# Shaping a helical minibinder against BioM

The surface covered by this minibinder lies on Agrococcus BioM, the ATPase component of the energizing module of a biotin ECF transporter. It is built largely from loops and short stretches of helix, mixing hydrophobic side chains with charged groups and exposed backbone.

Target sequence: MIRVQGASVFAPSPDGRGSVTILDDATCTLAARRTAVVGENGSGKSTLARVIGGLIKSEGSVDAPERIGFLFSNPGAQPVMPTVQEDVALSFRGRGLSRAEIRERTASALQEHRLTDLAEHSCHSLSSGQQQRLALCAILAGEPELVIADEPTSFLDGRHRRIVRDRLFADNAPDLLLVTHDLELASRCDEAILVEAGRITMQGPADAVVATYEKSLE

Starting binder, 68 residues: MSPFQSVQQLRQLYYRVAARNEDGNGNVDIEDIKDAIQDMIDELFDSDDPSDYDRVVDRLEDRLEDLL

Backbone model:
């Protein structure tokens, strides 16, 4: 369950005179397993996701799950550790697991995400698609209650896009908050919200919200 | 805070910096922050003690306070 009440976010004006409103009293309650966030570029949809994920402060209040995995659109920025296996292994730290158990679970996670052959590679040496699979692998290994994915397929070609999509929508996947311009992907969610000029202007079944939004673009 | 939650918080703190840097509001070399986190994680290599994880999170937060 996600509850956003009166969320407002301001940024410095580009001309240096005052501030620009990015979110303006955004309010919603999200209880569906998979919720899409749609809207035009500059609408505030990514800012809303970052507020819910605790990455950006806002006015108002946010009540969200404690264990959140955030998946960025730029996969090159997401790995923290130098190598693939180290970055995934980090998600198993702090659980009381022995070194051997961490190695075993890391190998299992890498295999599940088709990263075994890259385990000892530098994270910087991976393609964008491989980096996004790594990010997803590491986030899911942390067993989050909610994944927030901000344009998770925008840097991906068709094959990598399908792999990431199938993982996010798997039957055993965590709850999902998905920011996307891919309206076919958004329609796969249970519900959607439409963000316009920093406000949430519609919430409902994903196919209905997507259809309304698509029509407004014509 | 559990050591597991502390590890998630380290990722979250890094993501706060990365998000601000993408918005152009930060004045931070993201690779320097990654290096600091990597060094801090090396300190925790053999630890299951919650206070070690809390200490590392606190040090990262202190370092980031000047950058955020």
């Amino acid at each position: 369950m996600i509850r956003v009440q009166g969320a407002s976010v301001f940024a410095p004006s580009p001309d240096g005179r005052g501030s620009v409103t990015i979110l303006d009293d955004a309010t919603c309650t999200l209880a569906a397993r998979r919720t899409a966030v749609v809207g035009e570029n500059g609408s505030g949809k990514s800012t809303l996701a970052r507020v819910i994920g605790g990455l950006i402060k806002s006015e108002g209040s946010v009540d969200a799950p404690e264990r959140i995995g955030f998946l960025f659109s730029n996969p090159g920025a997401q790995p923290v550790m130098p190598t693939v296996q180290e970055d995934v292994a980090l998600s198993f730290r702090g659980r009381g697991l022995s070194r051997a158990e961490i190695r075993e679970r890391t190998a299992s996670a890498l295999q599940e995400h088709r990263l075994t052959d890259l385990a000892e590679h530098s994270c910087h040496s991976l393609s964008s698609g491989q980096q996004q699979r790594l990010a997803l692998c590491a986030i899911l290994a942390g067993e989050p209650e909610l994944v927030i994915a901000d344009e998770p397929t925008s840097f991906l070609d068709g094959r990598h896009r399908r792999i990431v999509r199938d993982r996010l929508f798997a039957d055993n996947a965590p709850d999902l908050l998905l920011v996307t311009h891919d309206l076919e992907l958004a329609s796969r969610c249970d519900e959607a919200i439409l963000v316009e000029a920093g406000r949430i202007t519609m919430q409902g079944p994903a196919d209905a919200v997507v259809a309304t939004y698509e029509k407004s673009l014509e | 805070m559990s050591p597991f939650q502390s590890v998630q918080q380290l990722r979250q703190l890094y993501y706060r910096v990365a998000a601000r840097n993408e918005d152009g509001n930060g004045n931070v070399d993201i690779e320097d922050i990654k290096d600091a986190i990597q060094d801090m994680i090396d300190e925790l290599f053999d630890s299951d003690d919650p206070s070690d994880y809390d200490r590392v999170v606190d040090r990262l937060e202190d370092r980031l306070e000047d950058l955020l």

Every structure and outcome here is a computer prediction, and none has been measured. Each design is compared with the baseline, the best design up to that point, which is initially the starting binder.

## Helix 1 and its neighbors

The first design, V7F+Q38E, comes out behind in the prediction. In the baseline, binder V7 in helix 1 rests against target L90 and R93, while Q38 in helix 2 hydrogen-bonds to the backbone of target V80 and touches M81 and P82. The variant cannot be placed reliably. Phenylalanine may be too bulky, or glutamate may miss the amide's hydrogen-bond donor, but the effects cannot be separated.

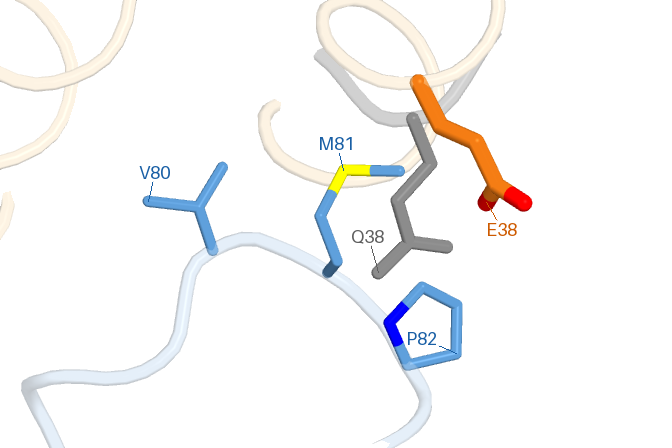
Q38E beside target V80, M81 and P82, with the old side chain gray, the new one orange and target residues blue. Here and below, any dashes link polar atoms that lie close in one sampled model; the discussion ignores those that don't recur across predictions.

For F4H+R11M, both in helix 1, the predicted effect is strongly negative. Binder F4 lies against target R67 and R95 and shares a backbone hydrogen bond with G94. Binder R11 forms a salt bridge with target D87, hydrogen-bonds to its backbone and to S91, and touches L90. Histidine is more polar than phenylalanine, and methionine cannot form a salt bridge. Either change could matter, and the variant's position is uncertain.

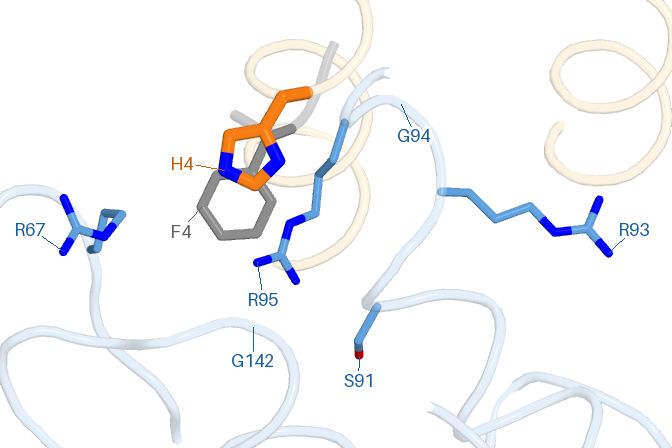
F4H with target R67, R93, G94 and R95.

A19V, farther along helix 1, comes out ahead and becomes the baseline. Alanine touches only target R50, whereas valine also reaches L55 and F72. Its extra methyl groups probably fill space over this hydrophobic patch.

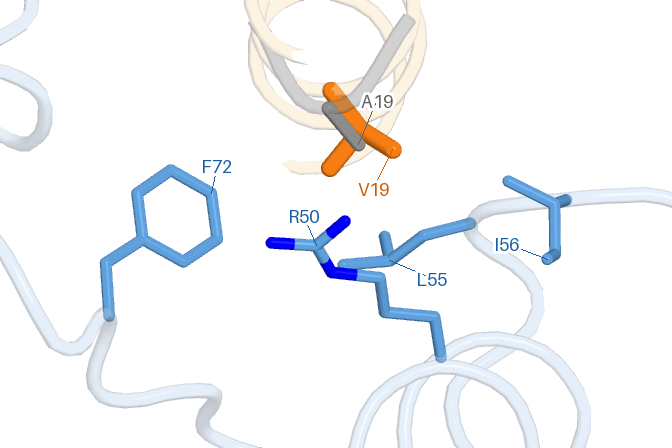
A19V among target R50, L55, I56 and F72.

V7T+L68I falls behind the new baseline in the prediction. Threonine resembles valine in size but carries a hydroxyl. It trades packing against target L90 and R93 for contact with S91 and a hydrogen bond to the R93 backbone, plausibly a poor exchange beside a leucine. Binder Y14 and K34 also lose hydrogen bonds to the target. Terminal residue 68 makes no lasting contact in either form, though a contribution cannot be excluded.

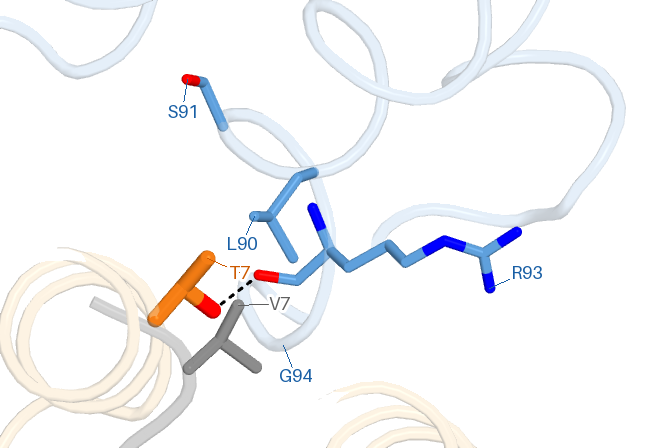
V7T near target L90, S91, R93 and G94.

R16L+F45N comes out far behind. Binder R16 in helix 1 lies against target L55, close to the like charge of K57, and F45 in helix 2 covers target R93 and R99. Leucine removes a possible repulsion, but asparagine gives up a broad aromatic face. With no dependable model of the complex, neither replacement can be singled out.

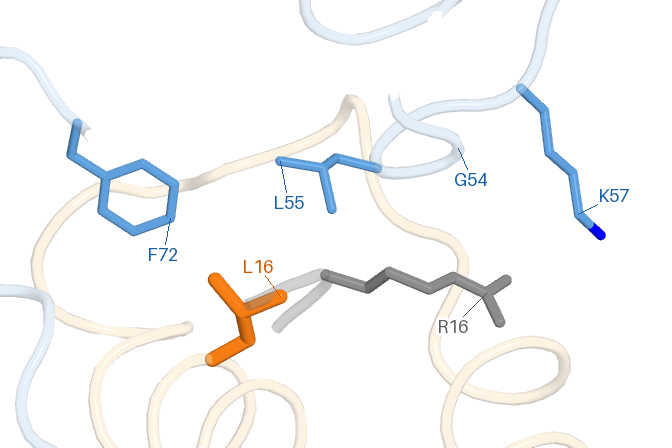
R16L, laid onto the earlier design's pose, with target G54, L55, K57 and F72.

## The helical bundle and the D87 region

The predicted effect of D52V, in helix 3, is negative. Neither residue keeps contact with the target, yet the salt bridges from binder R11 to target D87 and from binder D46 to target R99 disappear. Valine suits helices poorly and removes a charge, so it may act indirectly by shifting the bundle.

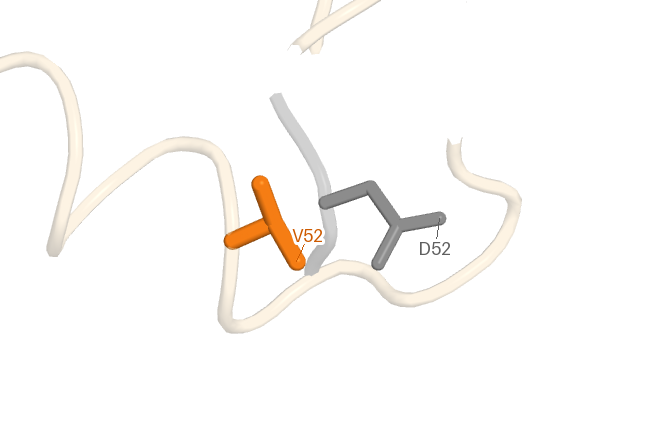
D52V, with no target residue close enough to draw.

F4P+R11Q lands far behind in the prediction. Baseline F4 touches target R95 and G142 and hydrogen-bonds to G94 through its backbone, while R11 engages D87 and S91. Proline lacks both the aromatic ring and a backbone NH, and glutamine lacks the positive charge. The binder's placement is again unreliable. Both designs altering this pair suggest that it matters, without showing which member matters more.

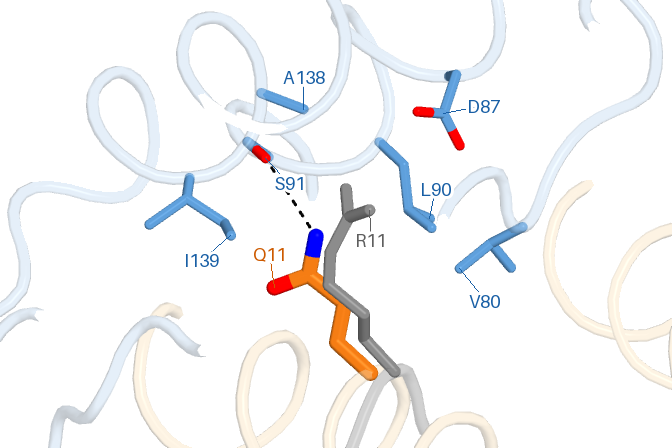
R11Q with target D87, L90 and S91.

I37L, in helix 2, comes out behind as well. Both isomers touch target V80, so the local contact does not explain the result. Elsewhere, binder E31 gains a hydrogen bond to target H124, while binder D46 and Y53 lose their contacts with R99 and G94. The different branching may alter how the helices settle.

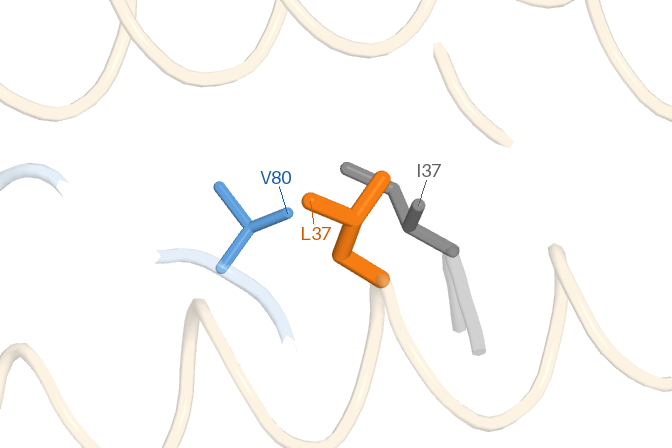
I37L against target V80.

## Helix 1 from G94 to the L55 and F72 patch

With P3E+V19A, the predicted effect is negative. Near the start of helix 1, glutamate exchanges proline's contact with target G94 for a salt bridge to R93. Alanine at 19 touches target L55 and hydrogen-bonds to R50 through its backbone, but no longer reaches F72. The binder's R11 also loses its salt bridge to D87. The result fits the earlier preference for valine, although P3E may contribute.

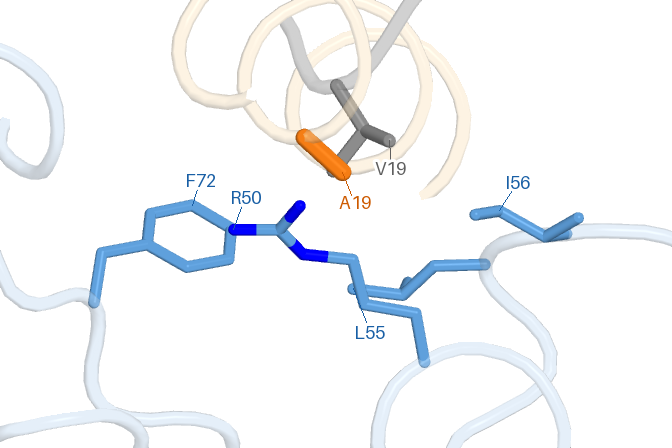
V19A with target R50, L55, I56 and F72.

P3K+Y15N moves ahead in the prediction, and both replacements enter the baseline. Lysine only grazes target G94, which binder F4 now packs against. In the middle of helix 1, asparagine keeps tyrosine's contacts with target L55 and F72 but gives up Q78 and I139. Binder Q12 gains a hydrogen bond to the G54 backbone and Y14 gains packing on A77, while R11 loses S91 and D46 loses R99. A smaller residue at 15 may let the helix seat differently, but neither replacement is tested alone.

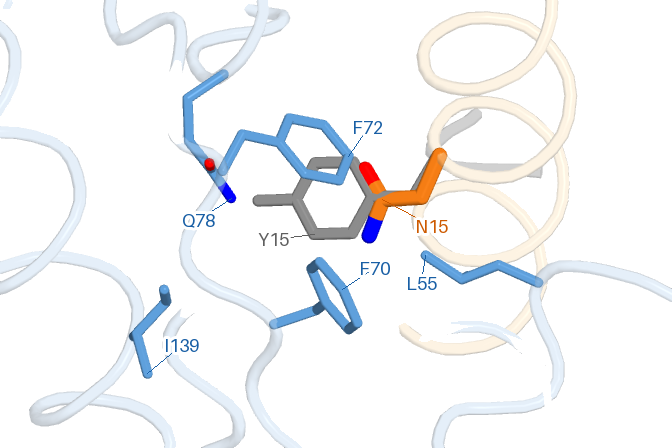
Y15N among target L55, F70, F72, Q78 and I139.

The predicted effect of Q5N+A18I, both in helix 1, is positive, and this design becomes the baseline. Residue 5 has no lasting target contact before or after. Isoleucine at 18 extends alanine's contact with target F72 to include A77. Binder Y14 also reaches Q78, and R16 hydrogen-bonds to the G54 backbone. Fuller hydrophobic packing is a reasonable explanation, though the gain belongs to the pair.

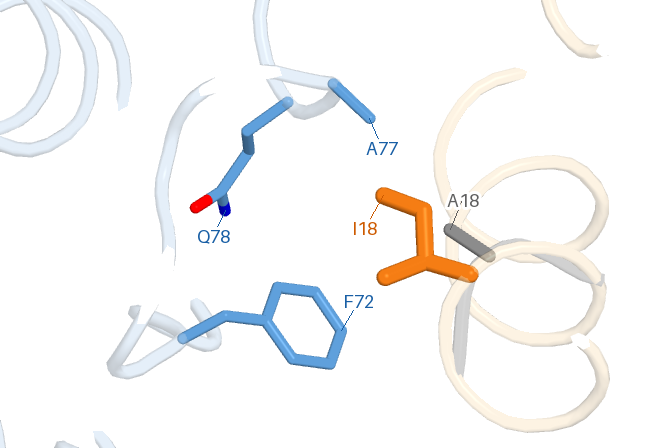
A18I beside target F72, A77 and Q78.

## The edge of helix 2

E43L comes out behind in the prediction. Neither side chain holds a target contact. Binder R11 regains L90 and S91 and I37 regains V80, while F4 loses its packing on G94. These shifts offer no clear explanation, and they show that added contacts need not improve a design.

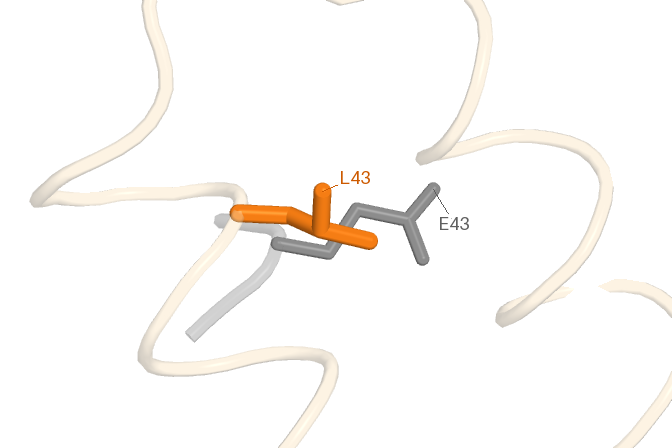
E43L, with no target residue near enough to show.

Next door, L44V leaves the prediction essentially unchanged, so the baseline stays. Leucine has no persistent target contact here, and valine merely brushes R93. Binder D23 loses its salt bridge to target R50 and K34 loses its packing on V80, apparently at little net cost.

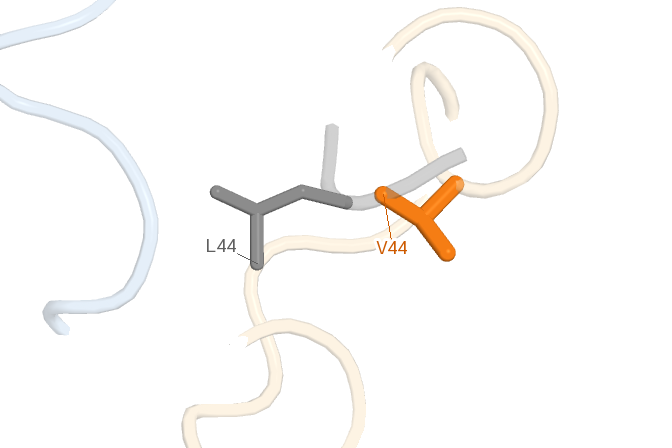
L44V, with the old binder laid onto the new pose and no target residue close enough to draw.

## Helix 1 beside R67 and L90

Q8F has a large negative predicted effect. Glutamine makes no lasting target contact, whereas phenylalanine presses against target R67, I68, G142 and P144. The ring may be wedging into a space that is better left open. The salt bridge from binder D23 to R50 also disappears, but L44V tolerates that loss, so it is unlikely to be the whole cause.

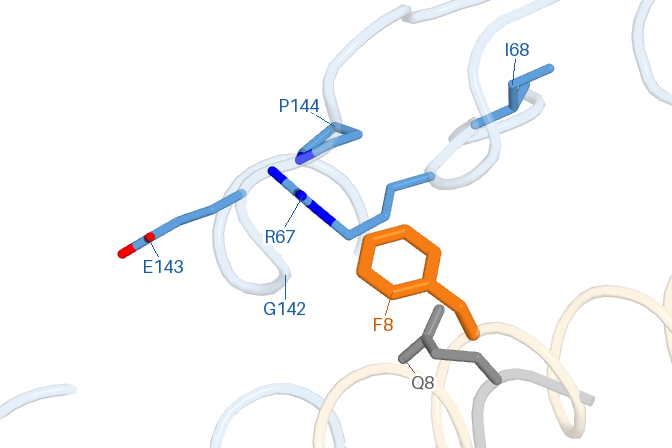
Q8F against target R67, I68, G142, E143 and P144.

Q8F+D32E also comes out behind, though less severely. The ring again meets target R67, G142 and P144, and binder F4 loses G94 while gaining R67. Residue 32 in helix 2 stays acidic and off the interface. D32E appears to soften the penalty, for reasons the contacts leave unclear.

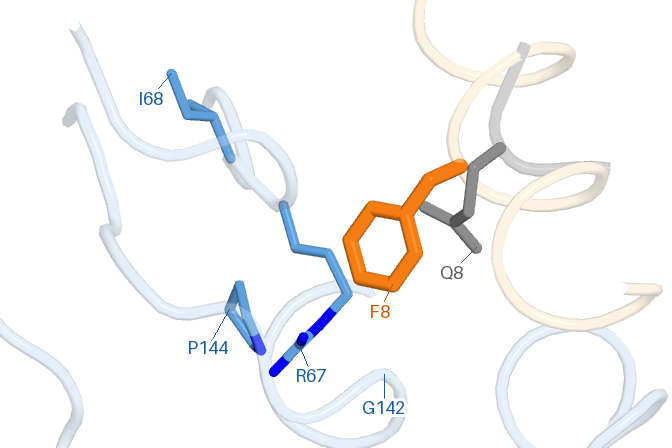
Q8F, in the design with D32E, beside target R67, G142 and P144.

V7E drops far behind in the prediction. Valine packs against target L90, but glutamate contacts S91 instead, and binder F4 loses G94. Although binder L10 and R11 now touch L90, a charge beside this hydrophobic residue is probably costly. Together with the phenylalanine and threonine designs, this suggests that position 7 suits a compact, nonpolar side chain.

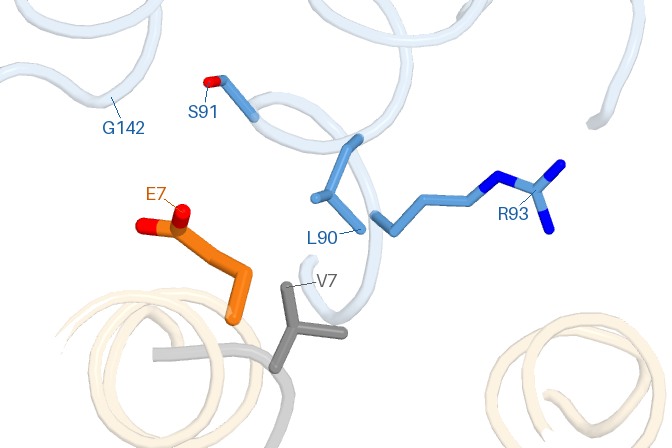
V7E near target L90, S91, R93 and G142.

For Q8F+R63L, the predicted effect is strongly negative. Phenylalanine once more occupies the space at target R67, I68, G142 and P144, while residue 63 in helix 3 has no steady target contact in either form. The outcome resembles that of Q8F alone, pointing to the ring as the main liability.

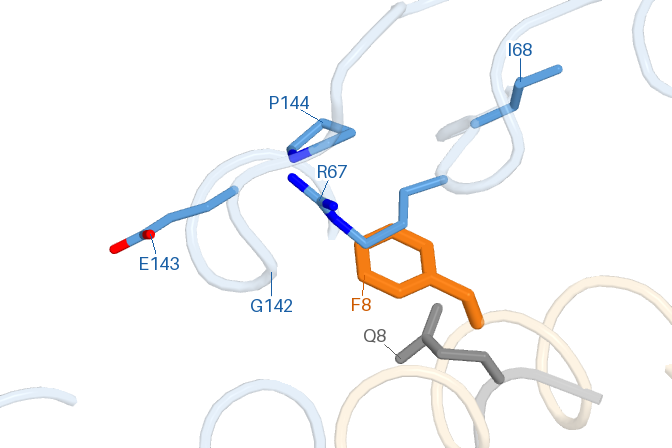
Q8F, in the design with R63L, among target R67, I68, G142, E143 and P144.

## What the BioM surface favors

The best design carries P3K+Q5N+Y15N+A18I+A19V. It comes out far ahead of the starting binder in the prediction, with a confidently modelled interface.

Final sequence: MSKFNSVQQLRQLYNRVIVRNEDGNGNVDIEDIKDAIQDMIDELFDSDDPSDYDRVVDRLEDRLEDLL

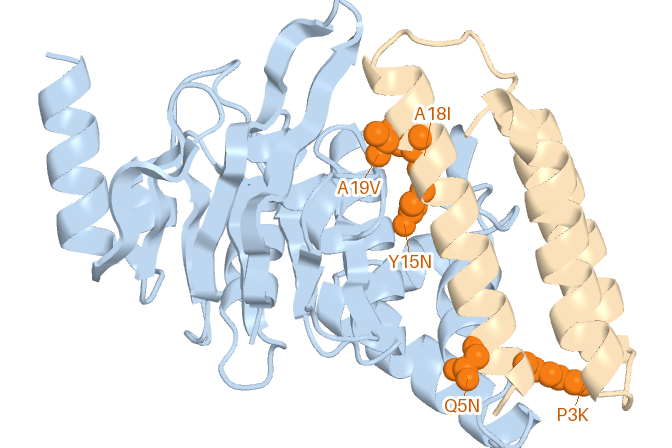
The whole final complex, with the target pale blue, the binder pale orange and side chains that differ from the start as orange spheres.

The predictions favor an interface carried mainly by helix 1. At one end, branched hydrophobic residues cover the target: binder V19 on R50, L55 and F72, and I18 on F72 and A77, with the smaller N15 alongside. The support for valine is the most direct. At the other end, compact, nonpolar V7 meets target L90, and aromatic F4 lies over G94 and R95.

Polar contacts accompany this packing. Binder R11 supplies a positive charge for target D87, while acidic E22 and D23 face R50. Binder Q12, Y14 and R16 hydrogen-bond to exposed target backbone. From helix 2, K34 and Q38 bond to the backbone of P79 and V80, I41 touches L90, and F45 covers R93 and G94. Several of these roles rest on the modelled structure alone.

The predictions disfavor a bulky aromatic at 8, polarity or charge at 7, and replacing F4 and R11 together. They also favor keeping I37 over leucine and retaining the acids at 43 and 52, even though those acids make no steady contact with the target.